The binder covers a patch of 4a-hydroxytetrahydrobiopterin dehydratase from Pseudozyma flocculosa made up of an exposed strand edge, the face of a neighbouring helix and a short helical stretch with its adjoining loops. It is a 64-residue minibinder, and its third strand pairs with that edge through backbone hydrogen bonds. Every structure and outcome here is computed, and none has been tested by experiment.

Target sequence: MSSTGGRVSGSNPLPSKCEPCSRSAVPLGADEVEGLLQALDGWYLSPQPQTLRSAKQPNPDGLKKSFKFKDWSTAQTFVNALGQEAEAEGHHPAIMVEWGRVSVWWWSHSIKGLHKNDFIMASRTDMLAERADGYKPLKPKTP

Starting binder sequence: MKIFGFEIPKSNHGILIFQKDGDIHAIVADEKGKTKLINLTKKTIEQIKASDLGIDPKDIKRVD

Backbone model:
């Protein structure tokens, strides 16, 4: 039995409009990140893709999740849908596309850390995947 | 492969898509291991040799 959640209650960090991220915004603290991660399924803290890391500056972890798909075509469709959502919200992920797998990272460059927008977009990413043809969830999250 | 309406060459090692300076980019490694940077917004392709920051925007072509 799962707890009552999702959009019906209206106070969860569900997909909603991203807010402008001020350069002076403080990155979320560890306790906040932990709590928000518990509301997501399968997302975890991960270093940015190595090719995007700066040798000159710190590289904060992002939220990462990998999504399996039947083939290239279904993965491509998902990536394009995610890109449309990212463009609409003005907040873009890093995406690694491989045959049958799409890996997605969210973080906020302007504050060099995590912002609630990153969690909003992670939740939207999950919603897009659940609606995508060919998506193969690996397995349910275990408690 | 078609990403955001743009044909991207196939890669043996995957395709990394990301935003930089307002444009959408893709990094592709060909089968010889050469890495190409594709600006999907401006439809340009270059081999990545200089760092992403080594060239100041002031010297970038005025394509805008």
């Amino acid at each position: 039995m799962s707890s009552t959640g999702g959009r019906v209650s209206g106070s969860n960090p569900l997909p909603s409009k991203c807010e402008p991220c001020s350069r002076s915004a403080v990155p979320l603290g560890a306790d906040e990140v932990e709590g928000l991660l518990q509301a997501l399924d399968g997302w975890y803290l991960s270093p940015q893709p190595q090719t995007l890391r700066s040798a000159k500056q710190p590289n904060p972890d992002g939220l990462k999740k990998s999504f399996k798909f039947k083939d290239w075509s279904t993965a491509q469709t998902f990536v394009n849908a995610l890109g449309q959502e990212a463009e609409a919200e003005g907040h873009h992920p890093a995406i690694m596309v491989e045959w049958g797998r799409v890996s997605v990272w969210w973080w906020s460059h302007s504050i060099k850390g995590l912002h609630k927008n990153d969690f909003i977009m992670a939740s939207r990413t999950d919603m897009l995947a659940e609606r995508a043809d060919g998506y193969k969830p690996l397995k349910p999250k275990t408690p | 492969m078609k990403i955001f309406g743009f044909e991207i060459p196939k890669s043996n090692h995957g395709i990394l898509i990301f935003q930089k300076d307002g444009d959408i980019h893709a990094i592709v490694a060909d089968e010889k291991g050469k890495t190409k940077l594709i600006n999907l917004t401006k439809k340009t392709i270059e081999q990545i040799k200089a760092s992403d920051l080594g060239i100041d925007p002031k010297d970038i072509k005025r394509v805008d």

Trial 1 makes the edits L16K and F18W in the binder's pairing strand, where Leu16 rests against the target's Pro49, Leu52 and Met96, and Phe18 against its Leu52. Predicted binding moves sharply downward from the starting design. The variant has no reliable placement on the target. A charged lysine probably suits this nonpolar patch poorly, and tryptophan may crowd it, though the two effects cannot be separated.

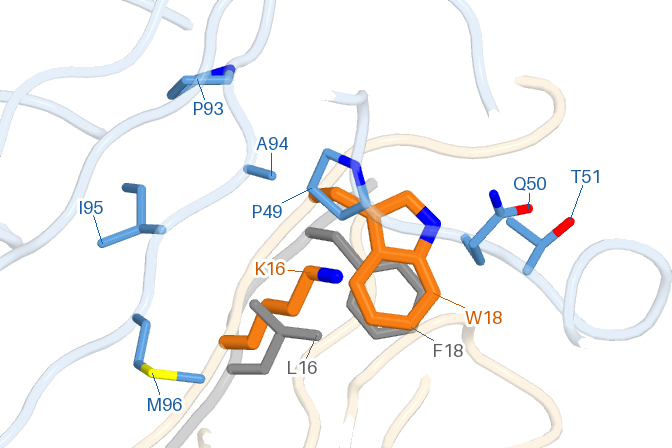
L16K and F18W near Pro49, Thr51, Ala94 and Met96, with old side chains in gray, new ones in orange and target residues in blue. Dashes in these pictures mark polar contacts in a single prediction; some don't hold up in repeat predictions, and the text doesn't count them.

Trial 2 combines M1T, Q19S and I24K. The binder's Met1 lies on the target's Trp72, Gln76 and Val97, while Gln19 and Ile24 both touch the target's His92, Gln19 with a hydrogen bond. According to the prediction, the binder becomes worse at holding the target. Its position is uncertain, but shorter side chains and a new charge could plausibly loosen both ends of the interface.

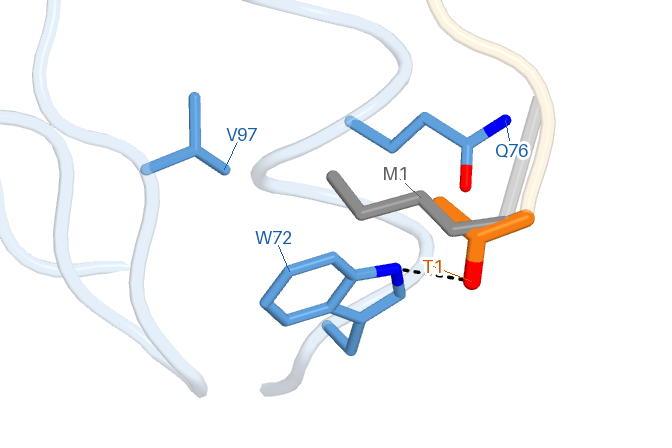
M1T beside the target's Trp72, Gln76 and Val97.

Trial 3 pairs G14D with L16N. The binder's Gly14 only grazes the target's Met96, Val97 and Glu98, and Leu16 sits on the Pro49, Leu52 and Met96 patch. With these edits, contact with the target is expected to weaken greatly. No dependable arrangement emerges. Asparagine offers little nonpolar surface, and the aspartate may also be repelled by Glu98.

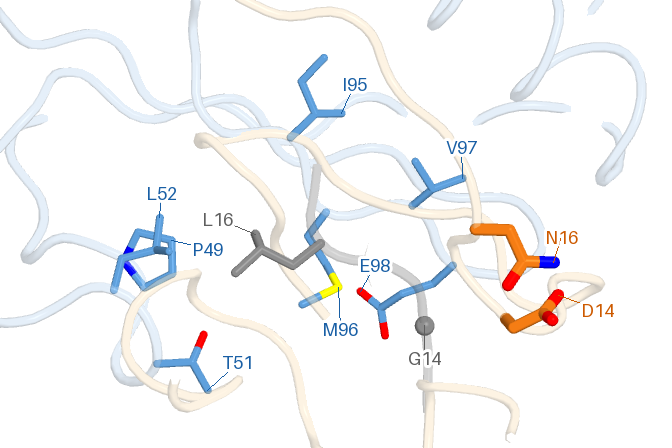
L16N and G14D laid onto the earlier pose, near the target's Pro49, Leu52, Met96 and Glu98.

Trial 4 applies F4I and F18E. The binder's Phe4 lies over Asn80 and Gly83 of the target helix, with a backbone hydrogen bond to Asn80, and Phe18 meets the target's Leu52. What happens to modelled binding is that it goes far down. The complex is too uncertain to read contacts from. Both rings are gone, and placing a carboxylate against leucine is likely to be costly.

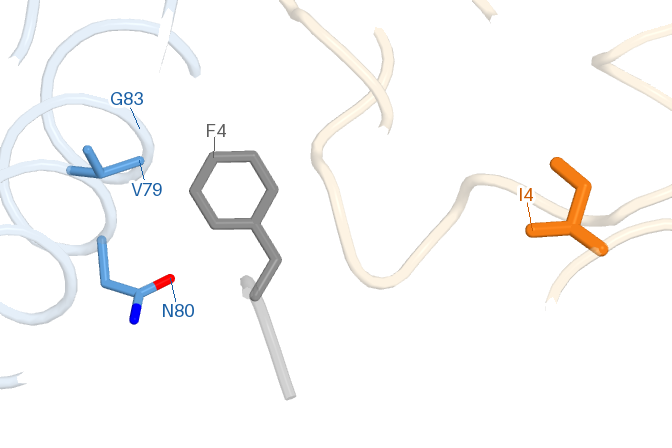
F4I laid onto the earlier pose, beside the target's Val79, Asn80 and Gly83.

Trial 5 brings I15R and L16F. The binder's Ile15 touches the target's Trp72 and pairs backbone to backbone with Val97, next to Leu16 on its nonpolar patch. Per the model, binding drops steeply, and the binder finds no settled position. Phenylalanine keeps position 16 hydrophobic, so either shape also matters there or the charged arginine disrupts the pairing strand.

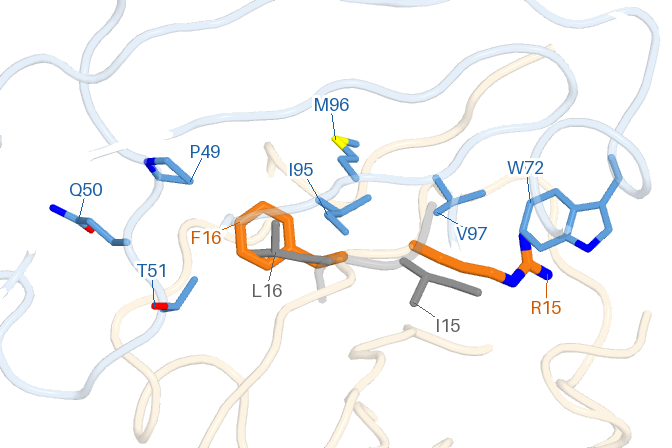
L16F and I15R near the target's Pro49, Trp72, Met96 and Val97.

Trial 6 tries I15W and I27T. The binder's Ile15 contacts the target's Trp72 and Val97, while Ile27 just brushes its Thr51. The prediction has this binder holding the target less well, with no trustworthy pose. Tryptophan may be too bulky beside the paired strands, although the more polar residue at 27 could contribute.

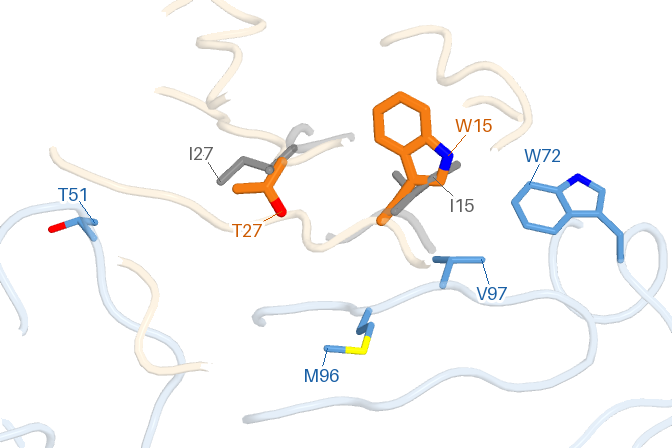
I15W and I27T near the target's Thr51, Trp72 and Val97.

Trial 7 joins F4N to I17W. The binder's Phe4 covers the target's Asn80 and Gly83, and Ile17 makes a backbone pairing with its Ile95. Once these are applied, the modelled contact should weaken severely. The docking is unresolved. One edit strips a ring from the helix face and the other adds bulk beside the strand edge, and either could unseat the binder.

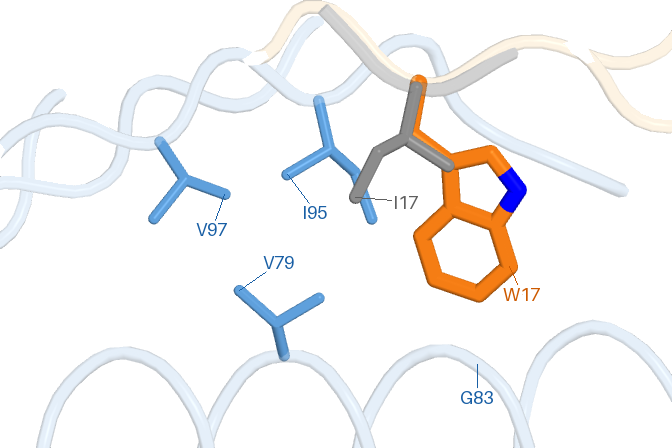
I17W among the target's Val79, Gly83, Ile95 and Val97.

Trial 8 makes F4W and K10S. The binder's Phe4 again starts on the target's Asn80 and Gly83, while Lys10 has no lasting contact. Predicted binding stays about where it is, and the edits are not kept. Trp4 retains the backbone bond to Asn80 and reaches the target's Gly83, His92, Pro93 and Ile95. The pose shifts, bringing the binder's Phe18 against Ala94 and giving its Leu53 backbone bonds to the target's Gln50 and Asn59. Glycine's lack of a side chain probably leaves room on the helix for a broad ring.

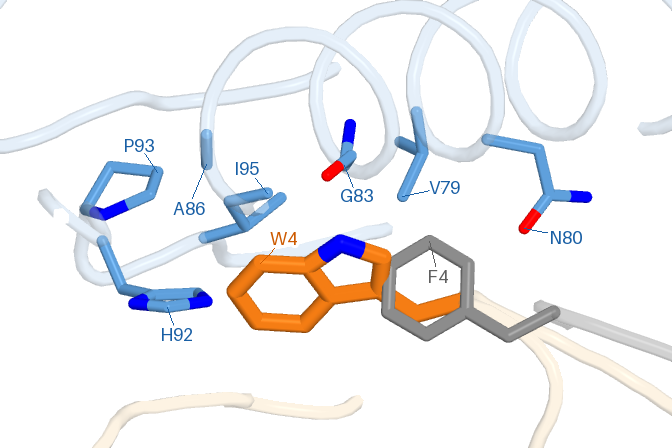
F4W near the target's Asn80, Gly83, His92, Pro93 and Ile95.

Trial 9 combines I3H and F4N, at binder residues that rest on the target helix, Ile3 at Val79 and Phe4 at Asn80 and Gly83. Per the model, binding moves downward. No clear pose is found, as might follow from turning two adjacent hydrophobic side chains polar.

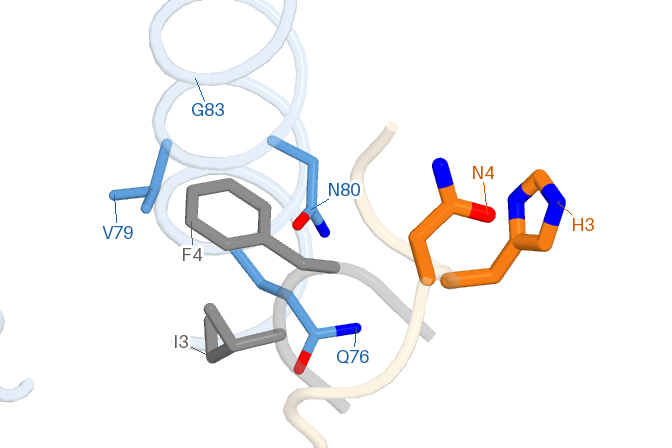
F4N and I3H laid onto the earlier pose, by the target's Gln76, Val79, Asn80 and Gly83.

Trial 10 applies H13S and E46K, and neither His13 nor Glu46 of the binder has a steady contact with the target. According to the prediction, the binder now holds the target better, and it becomes the best design so far. Ser13 lightly touches the target's Trp72, Lys46 makes no regular contact, and the binder's Ile55 comes to rest on the target's Thr51. These small changes do not clearly explain the gain.

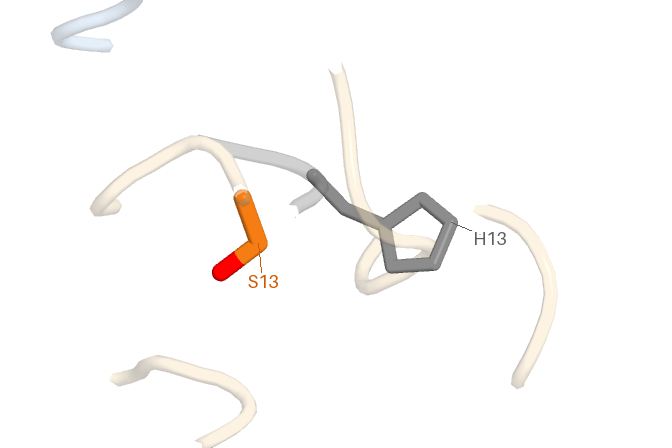
H13S, with no target residue close enough to be drawn.

Trial 11, built on that design, makes K2L and F18L. The binder's Lys2 bonds through its backbone to the target's Gln76 and Asn80, and Phe18 touches Leu52. With these edits, contact is predicted to weaken greatly. Leu2 keeps both bonds, but Leu18 meets the target's Thr51 and Ala94 instead of Leu52. The binder's Leu16 loses Thr51 and Leu52, while its Asp59 gains the target's Pro49. The lost grip on Leu52 points to position 18 as the likelier cause.

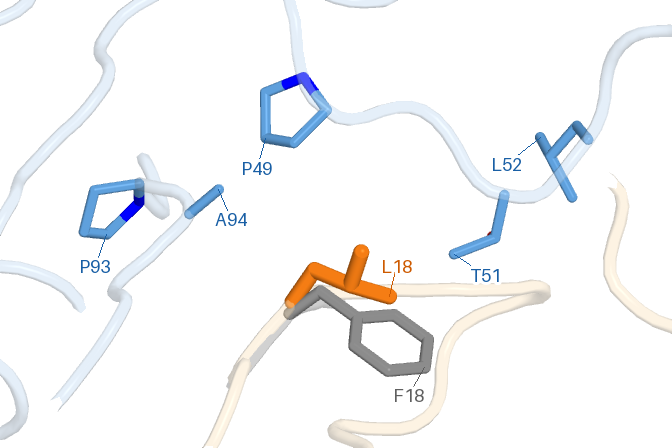
F18L near the target's Thr51, Leu52, Pro93 and Ala94.

Trial 12 introduces G14S, D56K and K61F. The binder's Gly14 skims the target's Met96, Val97 and Glu98, while Asp56 and Lys61 lack stable contacts. Computed binding goes up, and all three edits are carried forward. Ser14 touches as lightly as glycine did and Lys56 stays free, but Phe61 settles on the target's Met96. Nearby, the binder's Ile60 gains a backbone bond to the target's Thr51, Arg62 pairs with the backbone of Gln50, and Val63 meets Trp105. A ring against methionine plausibly anchors this tail, though K61F is not tested alone.

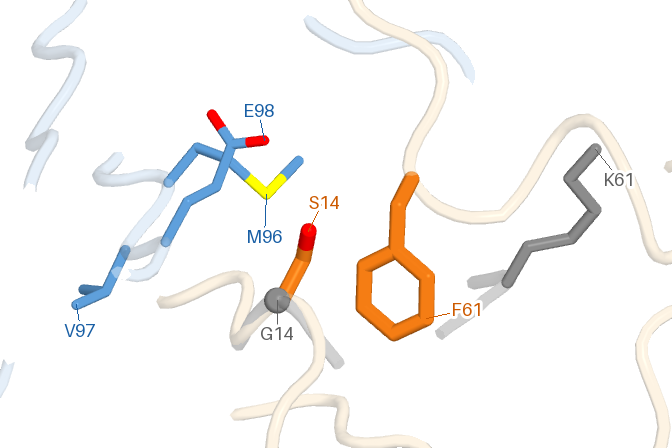
G14S and K61F beside the target's Met96, Val97 and Glu98.

Trial 13 changes the binder's first strand with M1Y, K2Q and I3E. Here Met1 lies on the target's Trp72 and Gln76, Lys2 has a backbone bond to Asn80, and Ile3 grazes Gln76, Val79 and Asn80. Modelled binding falls far below the best design so far, and the placement becomes unreliable. A glutamate near Val79 is one suspect, and a rigid tyrosine replacing flexible methionine is another.

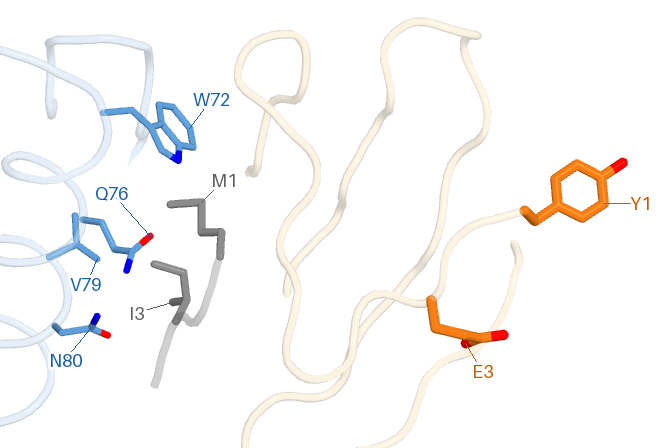
M1Y and I3E laid onto the earlier pose, near the target's Trp72, Gln76, Val79 and Asn80.

Trial 14 makes N12V and V28A, at binder positions with no persistent target contact. The prediction makes this binder better at holding the target, so it becomes the best design so far. Val12 brushes the target's Trp72, and Ala28 still has no steady partner. The binder's Ile17 gains packing against the target's Ile95 and Ile55 against Gln50, while Ile15 leaves Trp72. The benefit may be indirect, through a small change in how the binder sits.

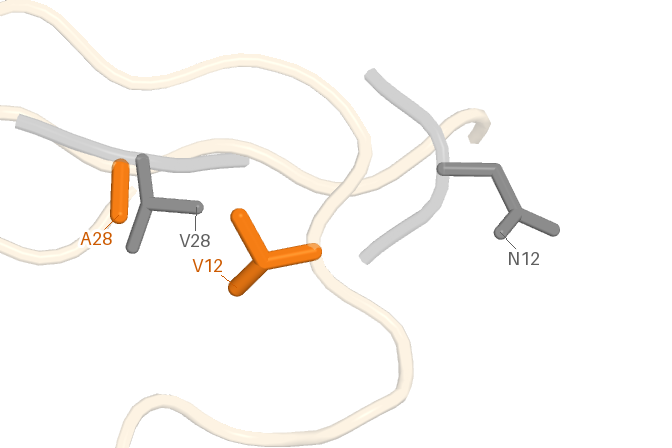
N12V and V28A, with the old binder laid onto the new pose and no target residue close enough to be drawn.

Trial 15 pairs Q19N with H25K. The binder's Gln19 leans on the target's His92, and His25 has no regular contact. When these are applied, the predicted contact should persist essentially unchanged, and neither edit is kept. The shorter Asn19 only grazes His92, and Lys25 finds no partner. Close packing from position 19 therefore seems dispensable.

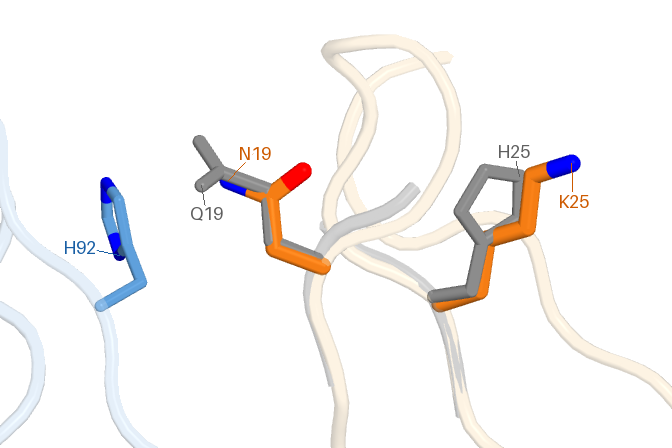
Q19N and H25K, with the target's His92.

Trial 16 tries F4M and I15V. The binder's Phe4 now covers the target's Val79, Asn80 and Gly83, and Ile15 pairs with Val97. Predicted binding goes down sharply. Both positions keep their backbone bonds, but Met4 no longer lies against the helix. The binder's Met1 gains the target's Val97, and its Ile55 loses Gln50. Methionine is probably a poor substitute for a flat ring, though the smaller Val15 may share the blame.

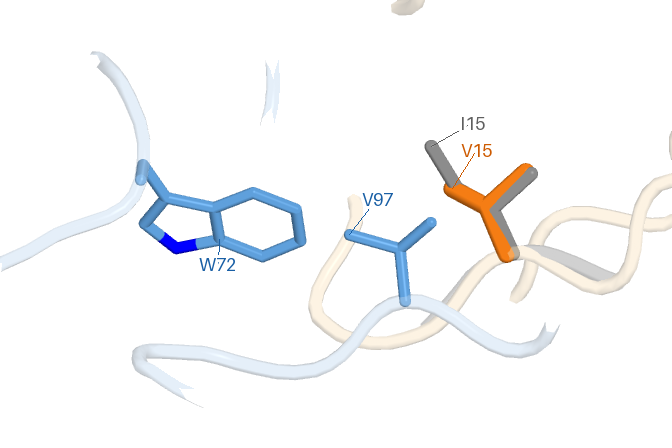
I15V near the target's Trp72 and Val97.

Trial 17 combines I15V with F18P, where the binder's Ile15 pairs with the target's Val97 and Phe18 rests on Leu52. Per the model, binding moves far downward. Val15 keeps the pairing and touches Trp72, while Pro18 only skims the target's Pro93 and Ala94. The pose shifts: the binder's Ile8 and Val12 rest on Trp72, Ile3 trades Val79 for Val97, and Leu16 leaves Pro49 and Leu52. Proline lacks the ring's reach and suits strands poorly, which may explain the slippage.

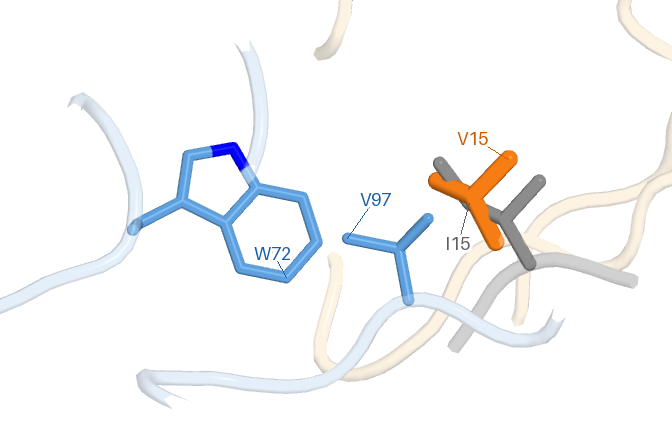
I15V with the target's Trp72 and Val97.

Trial 18 applies F4T, I60R and D64E. The binder's Phe4 spans the target's Val79, Asn80 and Gly83, Ile60 has a backbone bond to Thr51, and Asp64 brushes Gln50 and Arg53. The binder is predicted to be much worse at holding the target. None of the new residues keeps a steady contact. The binder's Lys2, Ile3 and Ile17 also lose, respectively, the Asn80 bond and the packing against Val79 and Ile95, although Ile15 regains Trp72. The helix contact and the tail appear to loosen together.

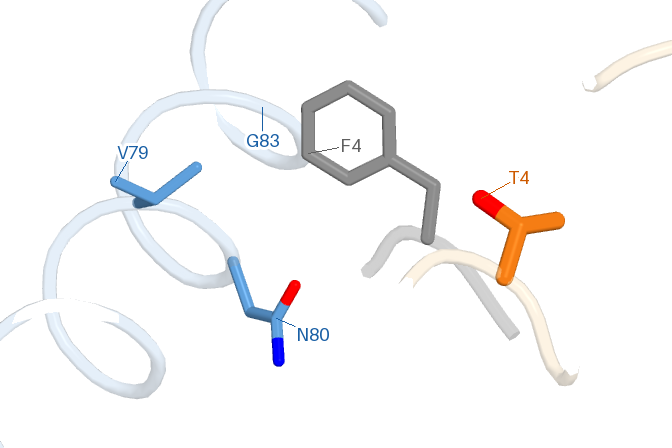
F4T beside the target's Val79, Asn80 and Gly83.

Trial 19 makes F18L, Q19N and L53V. The binder's Phe18 meets the target's Leu52, Gln19 meets His92, and Leu53 lightly touches Thr51. With these edits, the modelled contact weakens greatly. The pose shifts, leaving only glancing contacts with the target: Leu18 at Gln50, Pro93 and Ala94, Asn19 at His92, Pro93 and His109, and Val53 at Thr51, Leu52 and Arg53. The binder's Ile15 regains Trp72, but Leu16 loses Leu52, Ile17 its packing on Ile95, and Ile60 its bond to Thr51. Since Q19N is tolerated in trial 15 and F18L accompanies a similar loss in trial 11, the missing ring is the likeliest cause.

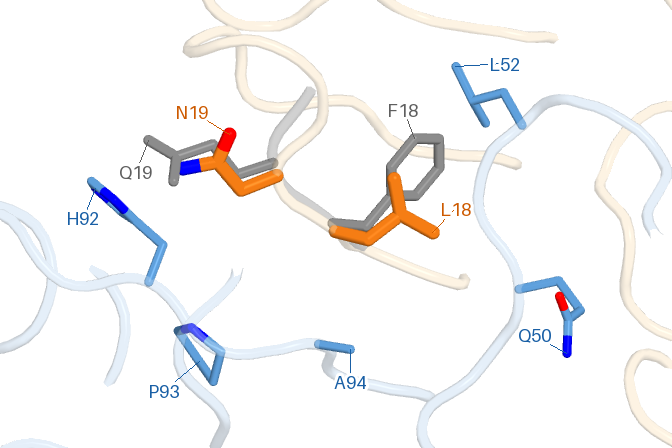
F18L and Q19N near the target's Gln50, Leu52, His92, Pro93 and Ala94.

The best design overall comes from trial 14 and carries N12V, H13S, G14S, V28A, E46K, D56K and K61F. Its interface is modelled with confidence, and its predicted binding is far better than that of the starting design.

Final binder sequence: MKIFGFEIPKSVSSILIFQKDGDIHAIAADEKGKTKLINLTKKTIKQIKASDLGIKPKDIFRVD

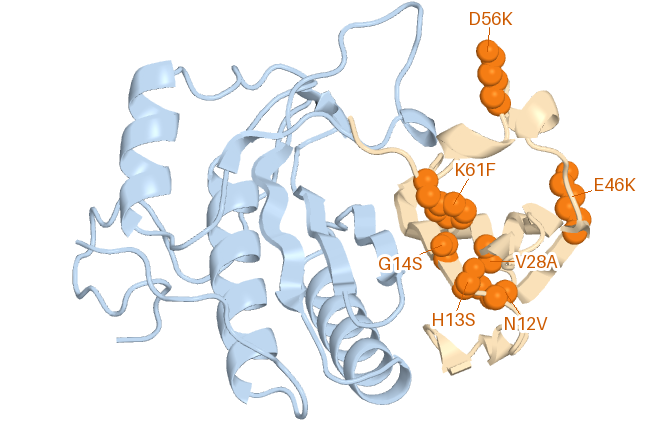
The final complex, with the target in pale blue, the binder in pale orange and side chains that differ from the start as orange spheres.

For this target, the predictions favor a binder strand whose Ile15 and Ile17 pair with the backbone of the target's Val97 and Ile95, with hydrophobic side chains on either side. Toward the target's Pro49, Leu52 and Met96, they favor leucine at binder position 16 and phenylalanine at 18. On the helix, they favor an aromatic ring at position 4 over the target's Gly83, either phenylalanine or tryptophan, supported by Met1, Ile3 and backbone bonds to the target's Gln76 and Asn80. They also favor a tail with Phe61 and Val63 on the target's Met96 and backbone bonds to its Gln50, Thr51 and Arg53. Binder position 19 can take either glutamine or asparagine.

The changes to avoid are a non-aromatic residue at position 4, any of the tested replacements at 15 through 18, even conservative ones, and polar residues at 3. Because edits always come in groups, these preferences are inferences, and they are firmest at positions 4, 16 and 18. The predicted gains all come from editing residues with little or no initial contact while leaving this hydrophobic core intact.